# Mutations in a minibinder against a Petrosaviidae protein-serine/threonine kinase

The target is a protein-serine/threonine kinase from Petrosaviidae, possibly a single domain of it.

Target sequence: MAAHLQRAKKVAAEEVQRWGCMRQTGVSLRYMMDFGARPPERHLLLSAQFLHKELAIRIARRALELDSLPFGLSAKPAILKVKHWYLDSFTDIRSFPHIKDATHELAFTNMIRMIKCAIPYF

Starting binder sequence: GKKKKYKERYLLKFKLAREIEHKKAKAIAKAIKEALSDSDDGDDGEEREIREFAKRMLGRMFDEDEDEDDQ

Modelled complex:
Amino acid sequence: MAAHLQRAKKVAAEEVQRWGCMRQTGVSLRYMMDFGARPPERHLLLSAQFLHKELAIRIARRALELDSLPFGLSAKPAILKVKHWYLDSFTDIRSFPHIKDATHELAFTNMIRMIKCAIPYF
Amino acid sequence: GKKKKYKERYLLKFKLAREIEHKKAKAIAKAIKEALSDSDDGDDGEEREIREFAKRMLGRMFDEDEDEDDQ
């Protein structure tokens, strides 16, 4: 039996283990099963709190990457235009207060909808 | 349906966040293409390095959340 075939089977088994653990601990499946048994308001609140932080992080990281473009690209008008949109979105999210209840959750959802709609055509 | 409304609002936020990321990623790709076409840059190391930088940045955006489908 060839040694490379045994190594390939070992690597495949390791990938299945990693992905299988992700599915077993997958938040979305657990949330779907809990959806009918637990108060849904708590899940709405947690989702908004998560996105309030996570979306701001992702937007900030992309804005910094635009600043790091080499060979003078970061100063090109087309790049600066996109950076300004990223900064506007970041400012909106960071200005939003800590999400404590369902009223804040609804207002946050409306704000991210407005951010999506404010993006010009491309 | 109160439970269906909560489920829809839960999913809506993640769908909106993914759409924002996708629209901004497309805007970046378009802006890079426009910036490169305006440049009389060398067709060698600079353009290749810029393309690889853009590929990493855009690939990371799409690799993090790729299962969007509103069918």

All structures and mutation effects are computational predictions, not measurements.

## Binder helix 1 and the target's helical face

R9H, Y10E and L16R in helix 1 vs. the starting design: predicted binding is equivalent. H9 replaces a salt bridge to target E105 with hydrogen bonds to target E105 and T109. E10 hydrogen-bonds to target H43 and S47, where tyrosine packed, and R16 adds backbone hydrogen bonds around target I112. These polar exchanges may balance out, and the starting sequence remains the working design.

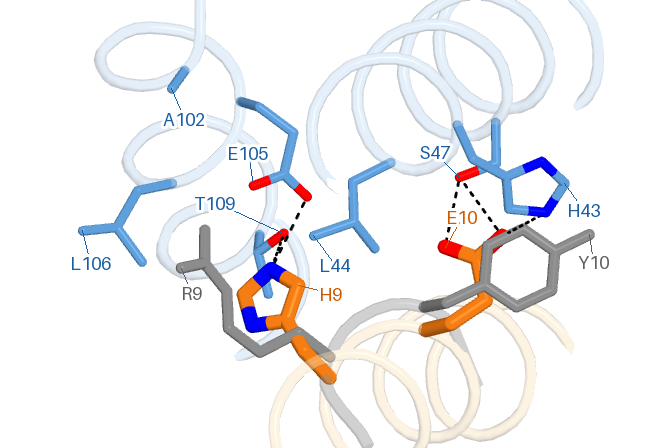
Y10E and R9H near target H43, S47, E105 and T109, with old side chains gray, new ones orange and target residues blue. Each close-up shows one of several predicted models, with close polar atoms joined by dashes; a bond that most other predictions lack is treated as absent in the text.

With A17K and I20L, the modelled complex seems more tightly bound. Midway along helix 1, L20 keeps the contacts with target I115 and K116 but leaves target I112. K17, like alanine, touches target L51, though its charge lies near target R58. Its long hydrocarbon stem may offset that repulsion, but neither mutation is tested alone. Both enter the working design.

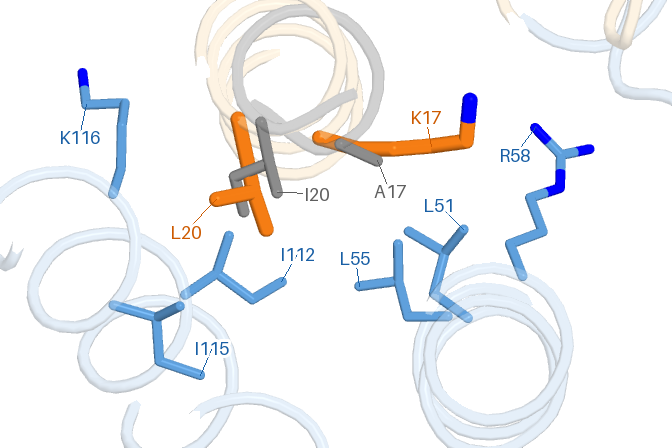
I20L and A17K with target L51, L55, R58, I115 and K116.

Relative to the working design, the L20F and E46R mutant is predicted to bind worse and is set aside. F20 adds target I59 to leucine's partners, while R46 in helix 2 rests on target F71 as glutamate did. These local contacts do not explain the decline, although binder R9 and Y10 lose hydrogen bonds to the target backbone.

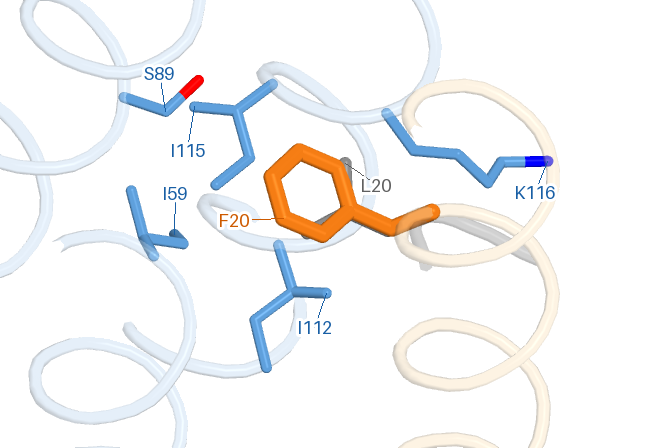
L20F among target I59, I115 and K116.

It seems that Y6Q, E34K and A35T, placed in the working design, are favorable to predicted binding. Early in helix 1, tyrosine's packing against target P40, E41 and L44 gives way to glancing contact. At the far end, K34 settles against target A78, and T35 retains alanine's contact with target K76. The helix may seat better overall, since binder K13, F14 and K17 also gain packing. All three mutations are carried forward.

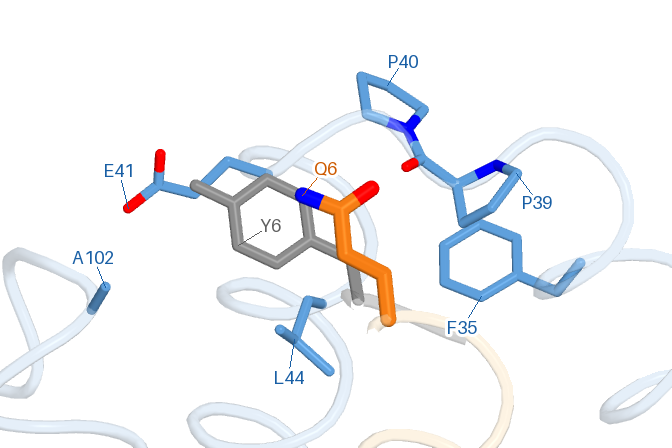
Y6Q beside target P39, P40, E41 and L44.

R9P, L12M and L16W vs. the working design: much weaker predicted binding. No reliable pose emerges, so the new contacts are unknown. R9 had paired with target E105, while both leucines only grazed the area around target T109 and R113. Proline may distort helix 1, though the other mutations could contribute. None is kept.

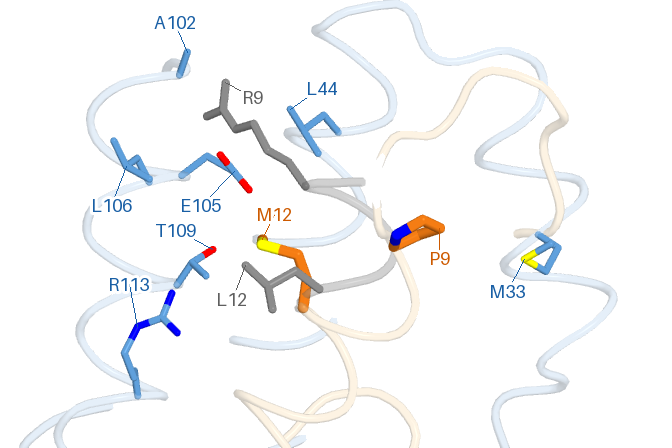
R9P and L12M, overlaid on the earlier pose, near target L44, E105, T109 and R113.

## The two binder helices and the acidic tail

With E49I, E64D and D67F, the modelled complex seems far more loosely bound, and the mutant is dropped. Its placement is uncertain. In the working design, E49 of helix 2 lies on target F71, while E64 and the tail residue D67 form salt bridges with target R62 and R58, respectively. Shortening one acid and removing the other plausibly spoils the match to these arginines.

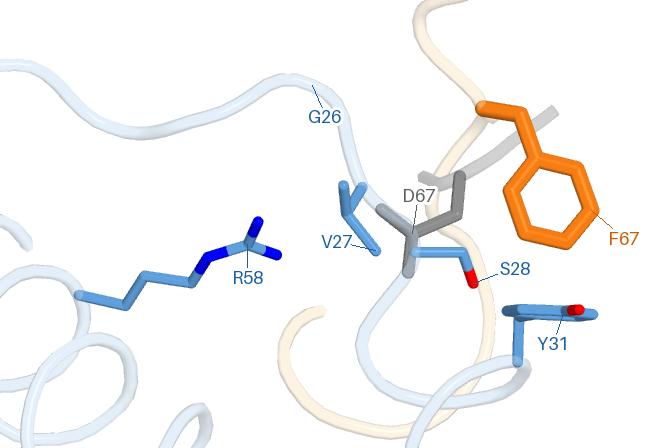
D67F near target V27, S28 and R58.

Relative to the working design, Y10S with A27N is expected to bind far worse and is not retained. Y10 had nestled against target M32, F35, G36 and S47, and A27 against target V82 and W85. The mutant has no dependable pose, but serine may leave a gap, and asparagine may crowd a nonpolar site.

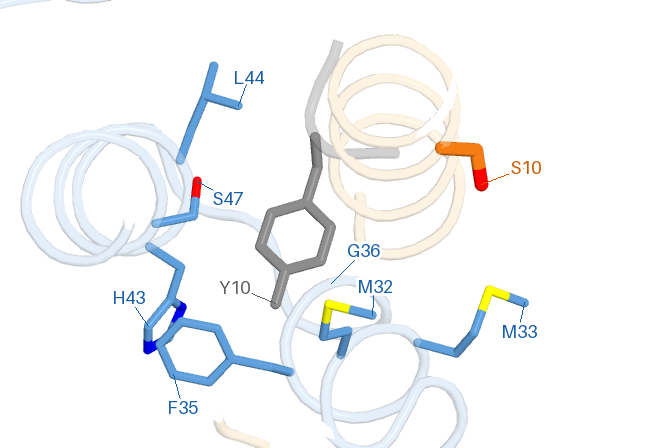
Y10S, overlaid on the earlier pose, with target M32, F35, G36 and S47.

The combination of A27K, E46D and E64A seems highly unfavorable to predicted binding and is discarded. The new contacts cannot be assigned. Lysine brings bulk and charge to the site beside target V82 and W85, aspartate shortens the side chain facing target F71, and alanine cannot form a salt bridge to target R62. Any of these could matter.

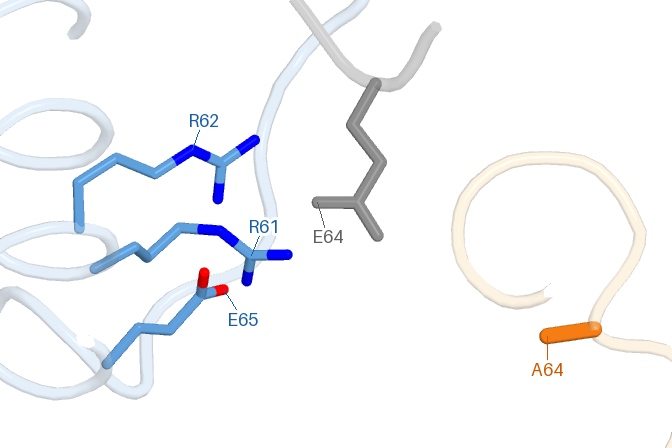
E64A, overlaid on the earlier pose, near target R61, R62 and E65.

I28A and E68F vs. the working design: much weaker in prediction, with no trustworthy pose. I28 in helix 1 had packed against target L66 and Y86, whereas E68 in the tail only brushed target V27 and S28. Lost hydrophobic packing is a plausible cause, though the two mutations are not separated. Neither is adopted.

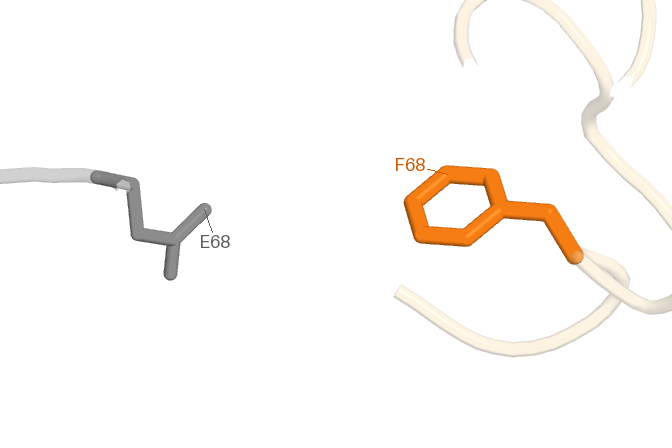
E68F overlaid on the earlier pose, with no target residue close enough to draw.

With R9K, K24H and D67E, the computed complex seems much more loosely bound. K9 still touches target L44 but loses the salt bridge to target E105. H24 stays against target I59 and Y86, yet lacks lysine's packing on target W85 and hydrogen bond to target S89. E67 lets go of target V27 and R58, suggesting that side-chain geometry matters as well as charge. The working design stands.

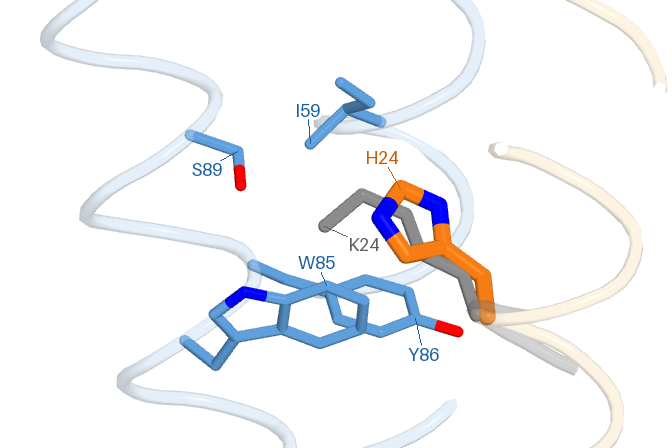
K24H among target I59, W85, Y86 and S89.

Relative to the working design, the A25F, I28V and D70S mutant is predicted to bind worse and is left behind. The pose shifts, and V28 meets target L69 in place of target L66 and Y86. F25 loses alanine's faint contact with target Y86, and position 70 remains free. The smaller valine may anchor helix 1 less well.

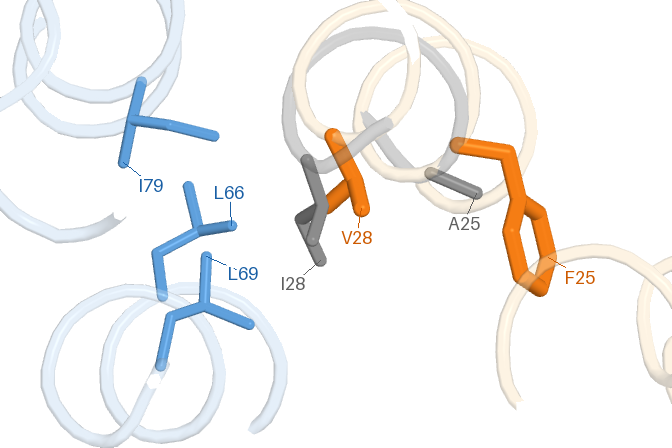
I28V and A25F near target L66, L69 and I79, with the old binder overlaid on the new pose.

It seems that K3I and E46W together are strongly unfavorable to predicted binding, so neither is kept. K3 in helix 1 had contacted target P39, and E46 had contacted target F71. Both partners might be expected to suit hydrophobic replacements, but the mutant cannot be placed reliably, and the contacts leave the loss unexplained.

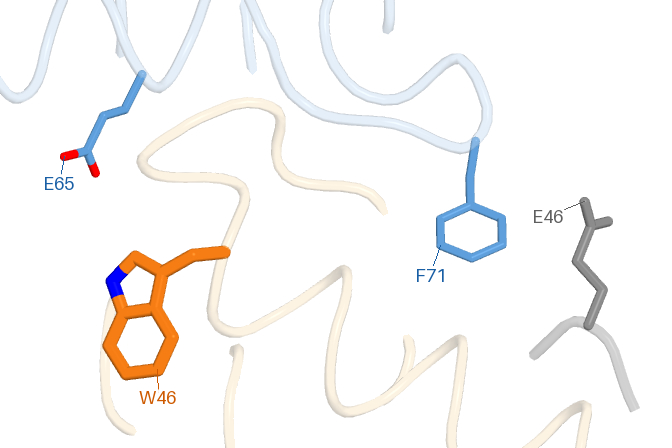
E46W, overlaid on the earlier pose, with target E65 and F71.

Y10I, L16N and E49Y vs. the working design: far weaker computed binding. The pose is unresolved and the mutant is dropped. Isoleucine lacks the ring that lay against target F35 and the hydroxyl available to bond to the backbone of target M32. Asparagine, replacing a light contact near target I112, may destabilize helix 1, while tyrosine's effect beside target F71 is unknown.

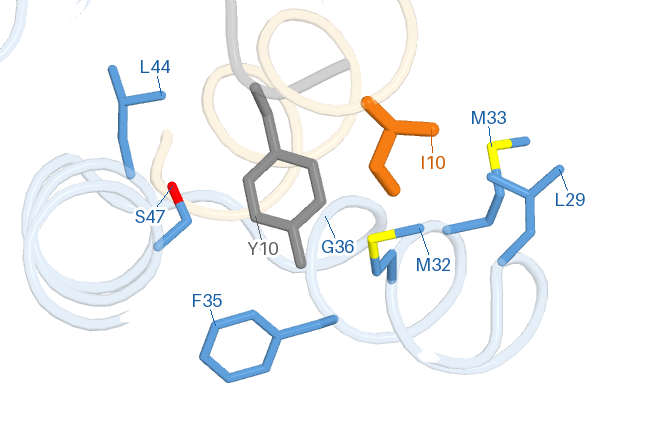
Y10I, overlaid on the earlier pose, near target M32, F35, G36 and S47.

With L16I, E21Y and R60E, the modelled complex seems far more loosely bound, and none is carried forward. No clear pose results. L16 had made only light contact, but E21 in helix 1 had paired with target R58, and R60 in helix 2 with target E65. Removing these salt bridges may account for the loss.

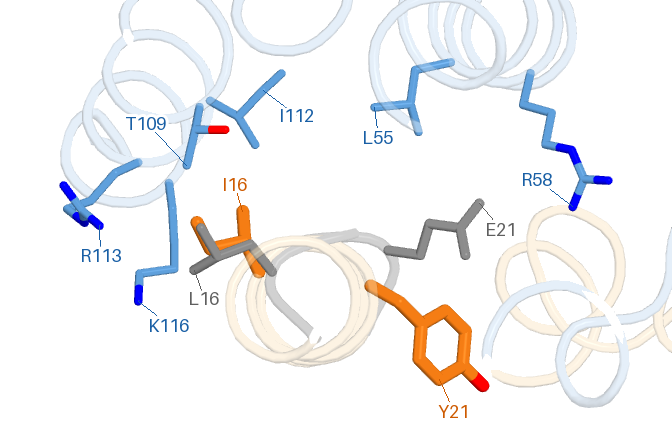
L16I and E21Y with target L55, R58, I112 and K116.

Relative to the working design, the K23M, E49F and D65Q mutant is expected to bind much worse and is rejected. K23 had lain along target K116 and I119, E49 had touched target F71, and D65 had paired with target R62. The new arrangement is uncertain, but neutral glutamine cannot preserve that salt bridge, which may contribute.

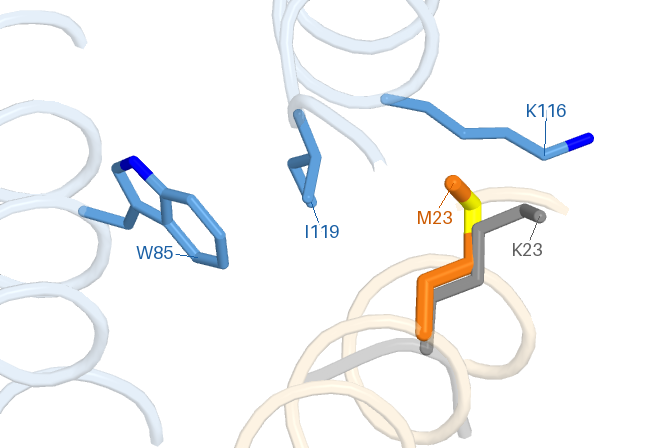
K23M beside target W85, K116 and I119.

K24H and D67E, placed in the working design without R9K, seem strongly unfavorable to predicted binding and are not kept. H24 touches target I119 but again loses target W85 and S89, while E67 again disengages. R9K is therefore not needed for a large loss, although the shares of positions 24 and 67 remain unresolved.

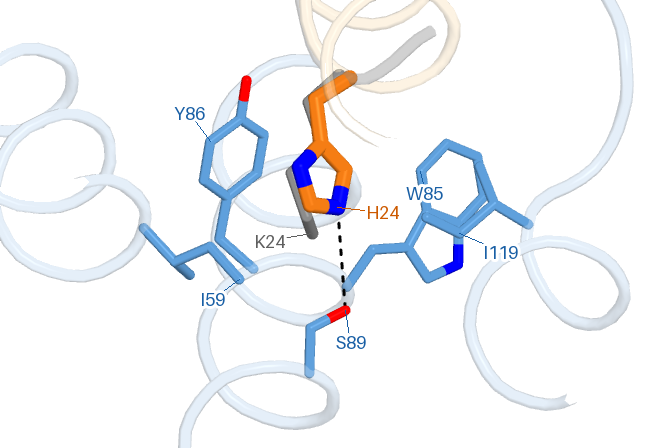
K24H with target I59, W85, Y86, S89 and I119.

Q6V, L20F and E68M vs. the working design: much weaker predicted binding. V6 packs more closely on target P39 and L44, and M68 loses a marginal tail contact. In a shifted pose, F20 leaves target I115 and K116 for target I59, W85, Y86 and S89, the site that held binder K24. Both F20 mutants fare worse, hinting that the ring fits poorly, though it is never tested alone. The working design is unchanged.

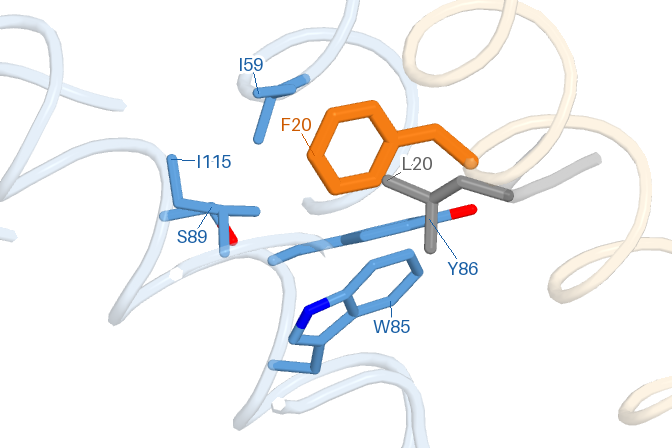
L20F near target I59, W85, Y86 and S89, with the old binder overlaid on the new pose.

With D69S and D70P in the tail, the modelled complex seems more loosely bound. S69 loses aspartate's contact with target L29, and position 70 still has no steady partner. Binder M61, E64 and D65 also lose backbone hydrogen bonds to the target, so the tail may help position the end of helix 2. Neither mutation is retained.

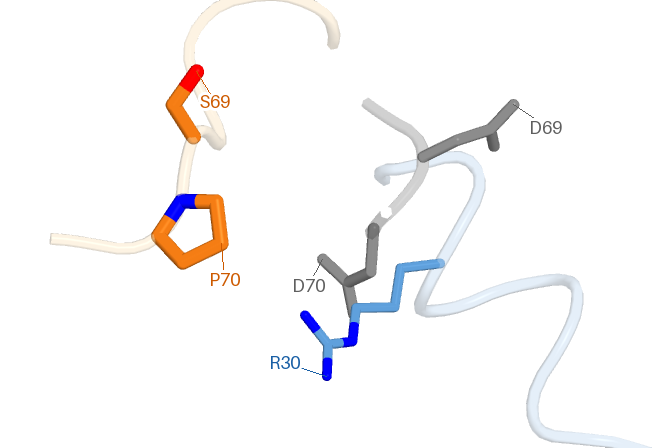
D69S and D70P near target R30, with the old binder overlaid on the new pose.

## The whole interface

The best design carries Y6Q, A17K, I20L, E34K and A35T. Its interface is confidently modelled, and it is predicted to bind far better than the starting design.

Final binder sequence: GKKKKQKERYLLKFKLKRELEHKKAKAIAKAIKKTLSDSDDGDDGEEREIREFAKRMLGRMFDEDEDEDDQ

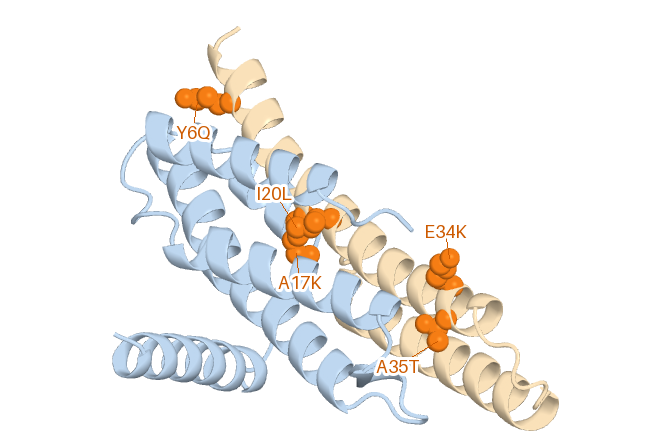
The final complex, with the target pale blue, the binder pale orange and side chains that differ from the start as orange spheres.

The predictions favor a long first helix with well-fitted nonpolar contacts, although grouped mutations make individual preferences tentative. Aromatic Y10 and F14 cover the region around target M32, F35 and F50, and the stem of K17 meets target L51 and L55. Aliphatic L20 faces target I115, small A27 fits against target V82 and W85, and I28 reaches target L66 and Y86. On helix 2, hydrophobic I50 and F53 cover target F71.

The favored polar contacts join binder R9 and K13 to target E105, binder K24 to target S89, and the binder acids E21, E64, D65 and D67 to target R58 and R62. The predictions argue against neutralizing or resizing those acids, proline within helix 1, phenylalanine at 20, histidine at 24, larger polar residues at 27 and smaller residues at 28. Mutants with serine or isoleucine at position 10 also fare poorly, whereas glutamate, which makes replacement hydrogen bonds, is tolerated in the starting design alongside R9H and L16R.